# Shaping a minibinder against an archaeal peptidyl-tRNA hydrolase

The starting design is a helical minibinder of 87 residues. Its target is an archaeal peptidyl-tRNA hydrolase, an enzyme that frees tRNA from unfinished peptides.

Target sequence: MKQAIVARTDIGMGQGKLAAQVAHASLSAYEKADSQLRRQWKDGGQKKVVLKGESERQLHELAEIADSDGIPNALVRDAGHTQLEPGTVTALAVGPAADDRVDRVTGDLSLF

Starting binder sequence: SEKEKMLELLEKFADAVSDYDKDPDDSKIAANLVSRYMKLLNALLDDEDYEFLARDLEDAMQAAADEGAEEADKIIDDIREKIKKVQ

The binder lays its second and third helices along the target helix that runs from Gln15 to Glu31, while Tyr20 of its first helix touches target Gly16. At one end of the site, binder Asn42, Leu45 and Glu51 meet a patch formed by target Tyr30, Lys42 and Gln46. At the other, binder Asp66 pairs with target Lys17. All structures and outcomes here are computed, and none is measured.

1. If the binder is edited by Y37I, it is predicted to bind far more strongly. On helix 2, both Tyr37 and its replacement rest against target Ala23. With isoleucine present, binder Met38 also reaches Ala23, and Met61 and Ala65 reach target Gly16, although binder Asp46 loses its hydrogen bond to target Gln46. The smaller side chain probably lets the helices settle closer to a surface with little room for a ring. The swap is kept.

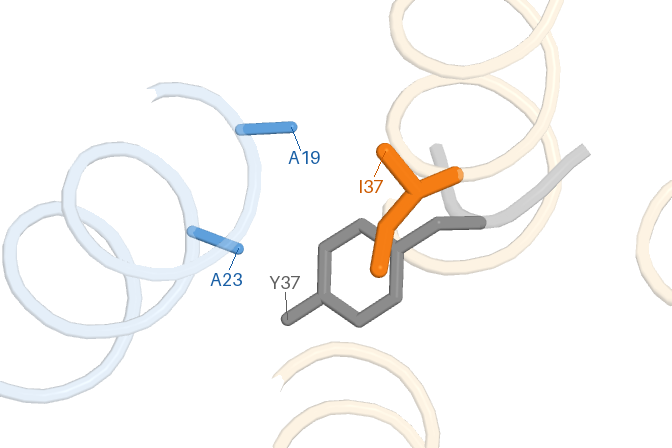
Y37I beside target Ala19 and Ala23, with the old side chain gray, the new one orange and the target residues blue. The close-ups each come from a single predicted structure, whose polar contacts are dashed; the text goes by what most predictions agree on, which may be fewer bonds.

2. Under L45F, the computed affinity falls far below that of the best design so far. Binder Leu45, on helix 2, lies against target Tyr30 and makes a backbone hydrogen bond to target Lys42. Phenylalanine keeps both and also touches target Leu27, Trp41 and Gln46, while binder Arg55 loses its hydrogen bond to target His24. The rigid ring may fit this patch poorly despite touching more of it. Leucine stays.

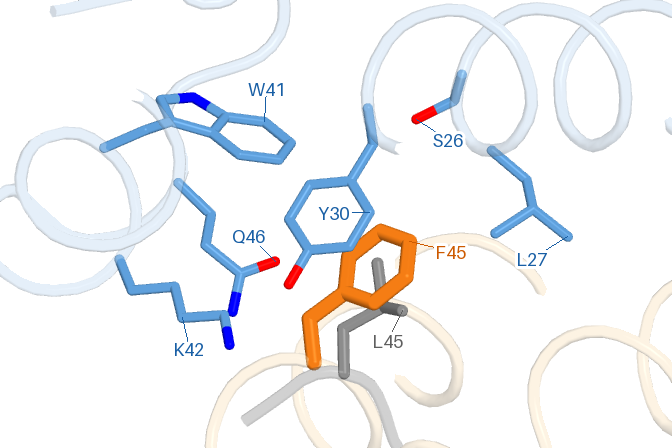
L45F among target Leu27, Tyr30, Trp41, Lys42 and Gln46.

3. With R55S, the binder's modelled hold on the target loosens. From helix 3, Arg55 forms a hydrogen bond with target His24 and a salt bridge with target Glu31, whereas serine only grazes target Leu27. A short, neutral side chain apparently lacks the reach and charge to serve these polar partners, so arginine remains.

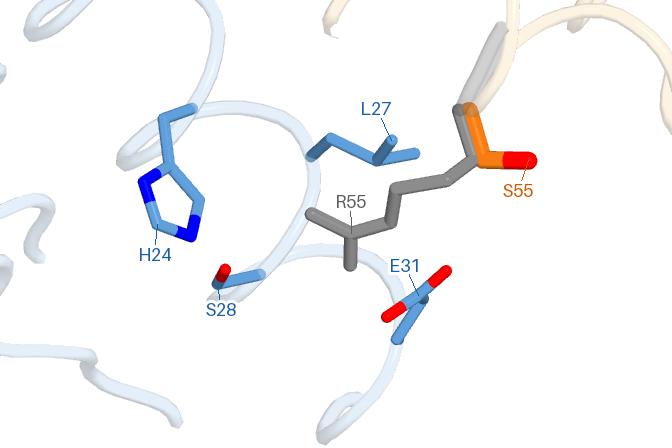
R55S opposite target His24, Leu27, Ser28 and Glu31.

4. In the A54L variant, the predicted interaction is greatly weakened. Either side chain at this helix 3 position touches target Leu27, so the added bulk finds no new partner. Binder Leu45 gains contact with target Gln46, but Met38 leaves target Ala23 and Arg55 loses its bond to target His24. Leucine may act as a wedge where a methyl group allows a close approach. Ala54 is retained.

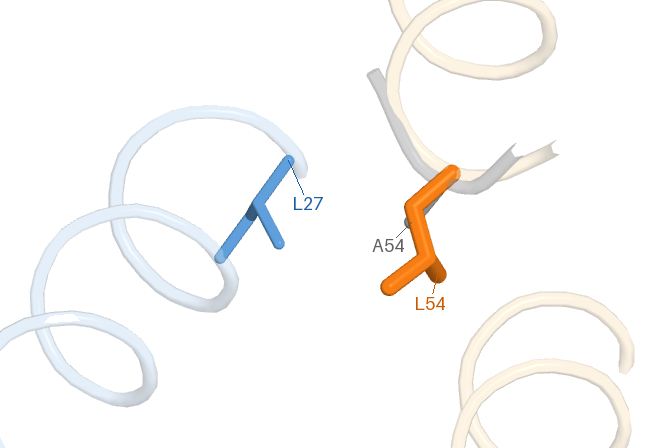
A54L next to target Leu27.

5. According to the prediction, N42L makes the binder much worse at holding the target. Asn42, on helix 2, has a backbone hydrogen bond with target Gln46 and a hydrogen bond to target Lys48. Leucine touches both, along with target Trp41, but bonds to neither. Binder Glu51 also parts from target Tyr30. The loss of this polar network plausibly outweighs the added hydrophobic contact, and the swap is dropped.

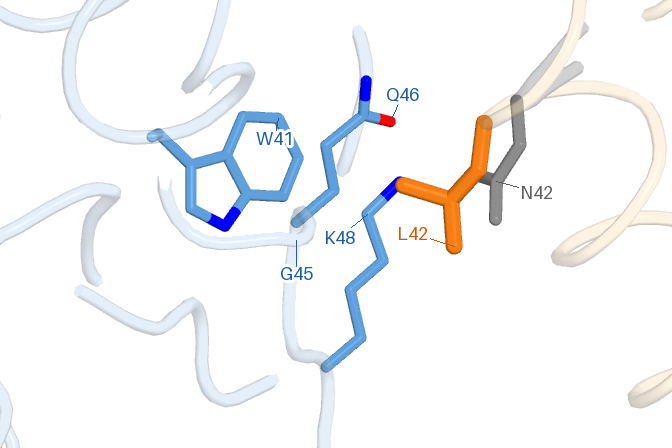
N42L near target Trp41, Gly45, Gln46 and Lys48.

6. If the binder is edited by L45H, it is expected to bind far less strongly. Leucine sits against target Tyr30, but the histidine variant cannot be placed reliably on the target, leaving no new contacts to interpret. A polar ring may be a poor substitute for an aliphatic side chain here. The best design so far still carries Y37I alone.

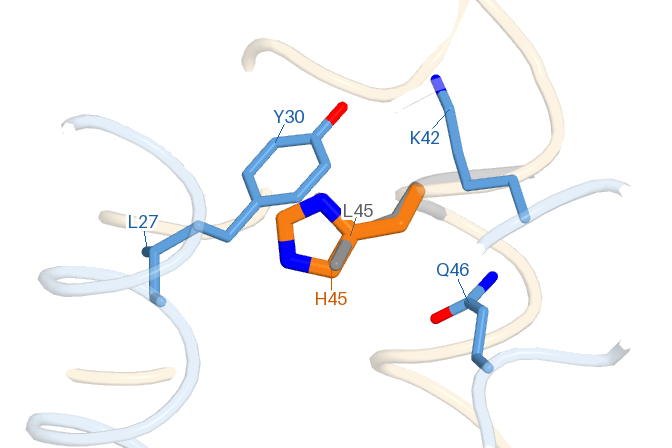
L45H laid onto the earlier design's pose, with target Leu27, Tyr30, Lys42 and Gln46.

7. Under E51H, the predicted affinity moves downward. Glu51, on helix 3, rests on target Tyr30, hydrogen-bonds to it and forms a salt bridge with target Lys42. Histidine preserves only the packing, and the bond from binder Arg55 to target His24 also disappears. The site seems to favor a carboxylate, which can engage a hydroxyl and a positive charge together. Glutamate stays.

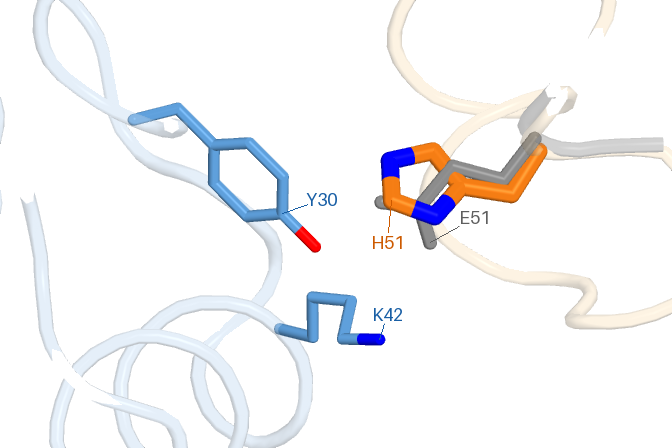
E51H with target Tyr30 and Lys42.

8. With L45G, the computed hold on the target loosens sharply. Glycine removes the side chain that meets target Tyr30, and no dependable bound arrangement emerges. Lost hydrophobic packing is one likely cause, and the flexibility of glycine may also unsettle the end of helix 2. The swap is not carried forward.

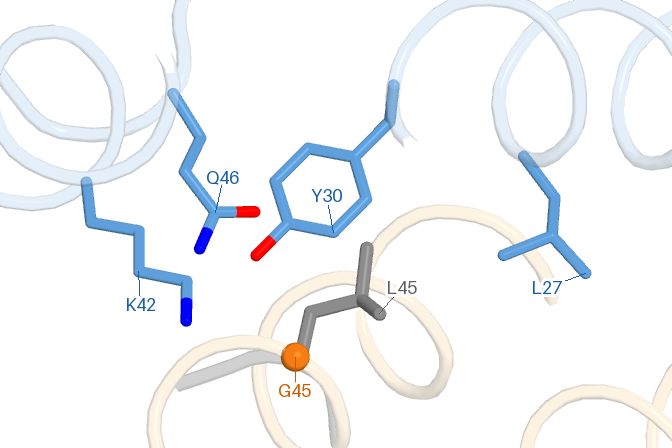
L45G shown with target Leu27, Tyr30, Lys42 and Gln46.

9. In the variant combining A30T and A65T, the predicted interaction is strengthened. Each threonine keeps the partners of the alanine it replaces: target Gln15 for position 30 on helix 2, and target Gly16 and Lys17 for position 65 on helix 3. Binder Asp46 regains its bond to target Gln46, Glu58 shifts its hydrogen bond to the backbone of target His24, and Tyr20 loses one to target Gly16. Slightly larger side chains may fill this end of the site better, but neither swap can be credited separately. Both join the best design so far.

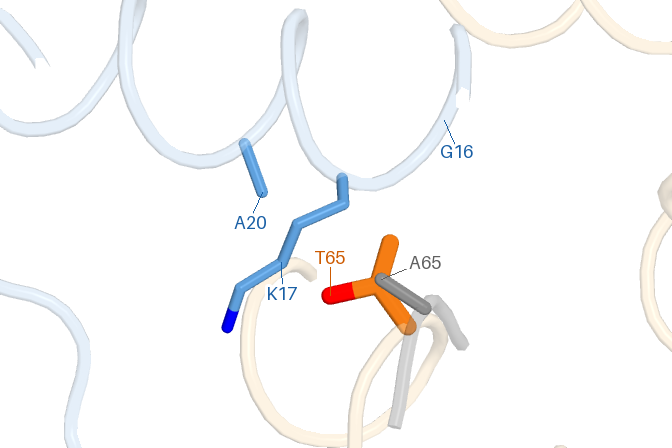
A65T beside target Gly16, Lys17 and Ala20.

10. According to the prediction, M61L with T65A leaves the binder about as good at holding the target. Leu61 covers target Ala19 and Ala20 as methionine does, while Ala65 keeps target Lys17 but loses Gly16. Binder Val34 and Met38 lose packing on the target helix, and Leu45 and Glu58 gain it on target Gln46 and His24, respectively. These shifts may roughly cancel. Neither swap is adopted.

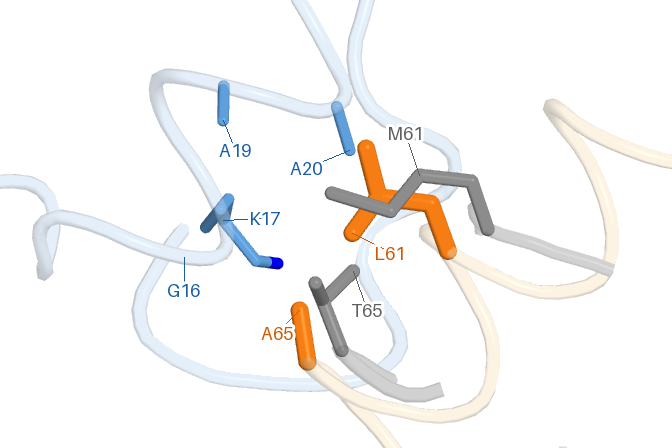
M61L and T65A facing target Gly16, Lys17, Ala19 and Ala20.

11. If the binder is edited by T65V, it is predicted to bind about as strongly. Valine resembles threonine in shape and touches the same target residues, Gly16 and Lys17. Binder Gln62 and Asp66 gain hydrogen bonds to target Gln21 and Thr82, respectively, while Met61 slips off target Ala19. The threonine hydroxyl appears dispensable, but with no clear gain Thr65 remains.

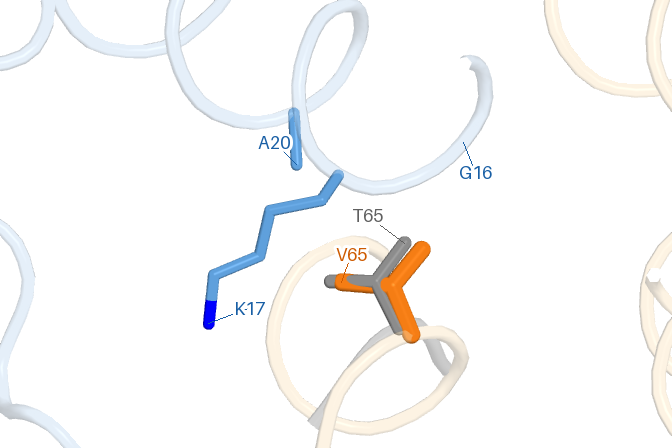
T65V against target Gly16, Lys17 and Ala20.

12. Under D66W, the modelled affinity hardly moves. Asp66, on helix 3, forms a salt bridge with target Lys17 and touches target His81, but lies near the negative charge of target Asp78. Tryptophan instead spreads over target Met13, Lys17, Gln21, His81 and Thr82. Broader packing and relief from repulsion may simply repay the lost salt bridge. Aspartate is retained.

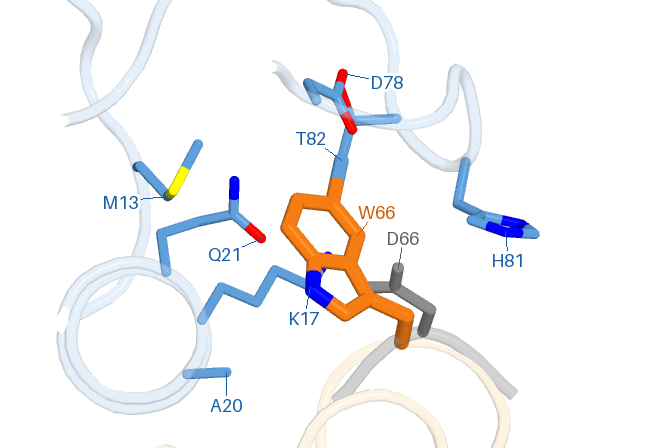
D66W among target Met13, Lys17, Gln21, Asp78, His81 and Thr82.

13. With R55P, the binder's predicted hold loosens greatly. Proline keeps the contact with target Leu27 but gives up the hydrogen bond to His24 and the salt bridge to Glu31. Nearby, binder Glu58 loses its packing on target Ala23 and Leu27. Serine sacrifices the same polar links at a smaller cost, which suggests that proline also distorts helix 3, since its backbone cannot donate a helical hydrogen bond. Arg55 stays.

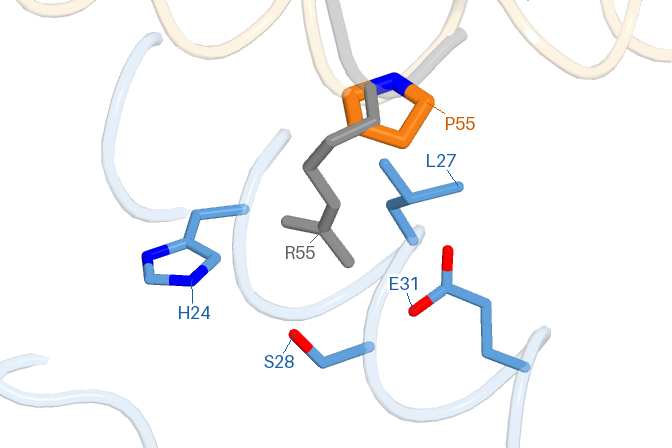
R55P across from target His24, Leu27, Ser28 and Glu31.

14. In the L45Q variant, the computed interaction is much weakened. The binder's placement is too uncertain to show what replaces the contact between leucine and target Tyr30. Glutamine suits helices and is close to leucine in size, so its polarity is the likelier problem. Taken with phenylalanine, histidine and glycine, it suggests that both the shape and the nonpolar character of Leu45 matter. The swap is discarded.

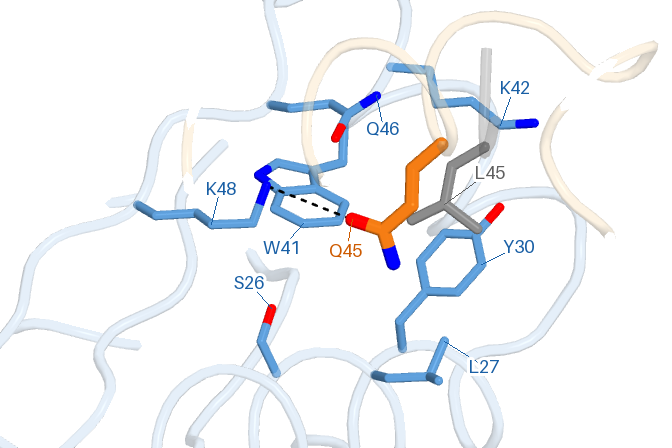
L45Q with target Leu27, Tyr30, Trp41, Lys42, Gln46 and Lys48.

15. According to the prediction, E58V makes the binder far better at holding the target. Glu58, on helix 3, lies over target Ala23 and Leu27 and hydrogen-bonds to the backbone of target His24. Valine gives up that bond and nestles against all of these residues, while binder Arg55 gains a hydrogen bond to target Ser28. A compact hydrophobic group probably suits this largely nonpolar patch and avoids the cost of burying a charge. This variant becomes the best design so far.

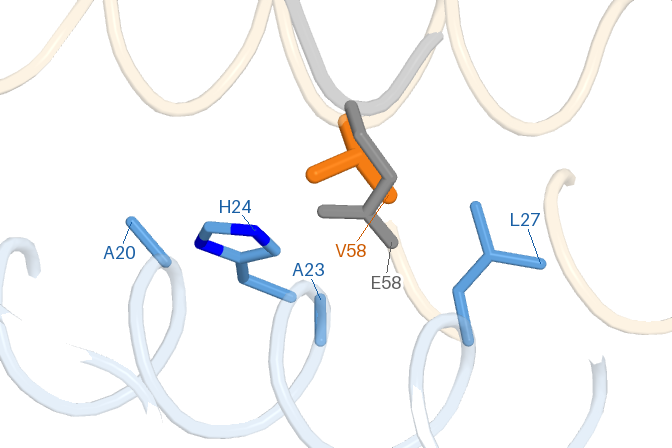
E58V over target Ala20, Ala23, His24 and Leu27.

16. If the binder is edited by Y20L, it is expected to bind less strongly. Tyr20 reaches from helix 1 to target Gly16, whereas leucine makes no lasting contact with the target. Glycine leaves its backbone exposed, and a long, flat aromatic side chain can presumably cover that surface where a shorter one falls out of reach. Tyrosine is kept.

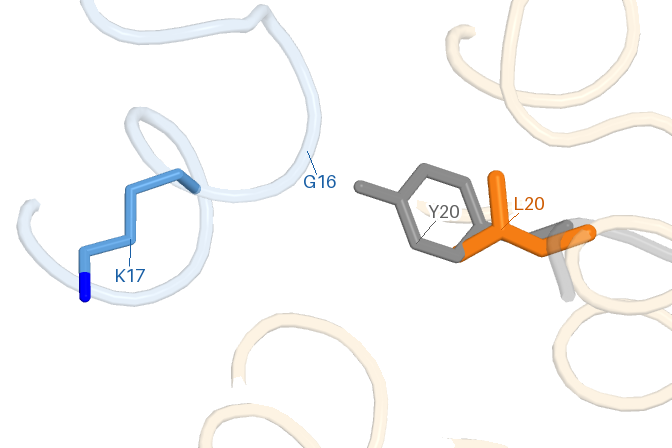
Y20L near target Gly16 and Lys17.

17. Under M61W together with D66W, the predicted affinity drops steeply. Trp61 adds target Ala23 to its position's contacts with Ala19 and Ala20, while binder Val34 and Met38 lose target Ala19 and Ala23, respectively. Trp66 trades the salt bridge for packing on target Met13, Lys17, Asp78 and Thr82. Because D66W alone is about neutral in an earlier design, crowding by Trp61 is the likelier cause, though a joint effect cannot be excluded. Neither swap is kept.

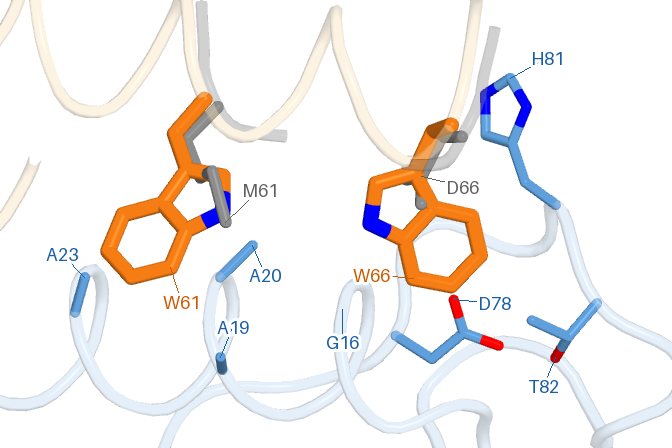
M61W and D66W with target Gly16, Ala19, Ala20, Ala23, Asp78, His81 and Thr82.

The best design overall is variant 15, which carries A30T, Y37I, E58V and A65T. It is predicted to bind far more strongly than the start, and its interface is modelled with confidence.

Final binder sequence: SEKEKMLELLEKFADAVSDYDKDPDDSKITANLVSRIMKLLNALLDDEDYEFLARDLVDAMQAATDEGAEEADKIIDDIREKIKKVQ

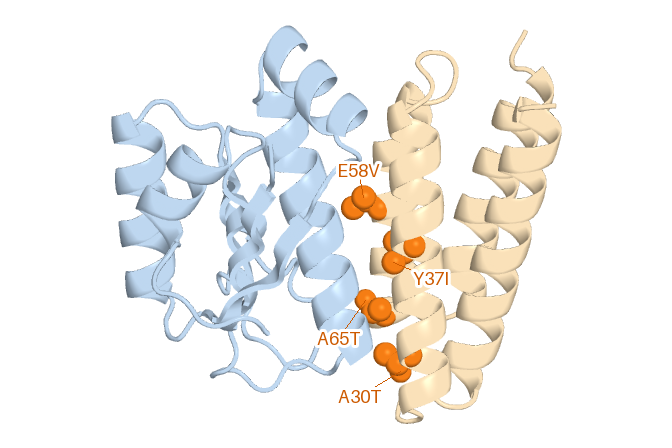
The whole final complex, with the target pale blue, the binder pale orange and the side chains that differ from the start as orange spheres.

Against this target, the predictions favor compact, nonpolar side chains along the helix bearing target Ala19, Ala20, Ala23 and Leu27. On the binder, that means alanine at 54, valine at 58 and methionine, or perhaps leucine, at 61. Isoleucine is preferred to tyrosine at 37, possibly for the room it leaves, since it is not itself among the final contacts. Toward target Gln15 and Gly16, the favored binder residues are Tyr20 and the pair Thr30 and Thr65, with valine about as good at 65. Position 66 accepts either aspartate or tryptophan when changed alone.

At the other end, the predictions favor binder Leu45 against target Tyr30, surrounded by matched polar groups: Asn42 for target Gln46 and Lys48, Glu51 for target Tyr30, Arg38 and Lys42, and Arg55 for target His24, Ser28 and Glu31. They disfavor removing these polar links, putting proline at 55, replacing Leu45 with an aromatic, polar or glycine residue, and adding bulk at 54 or, probably, 61, even when a larger side chain touches more of the target.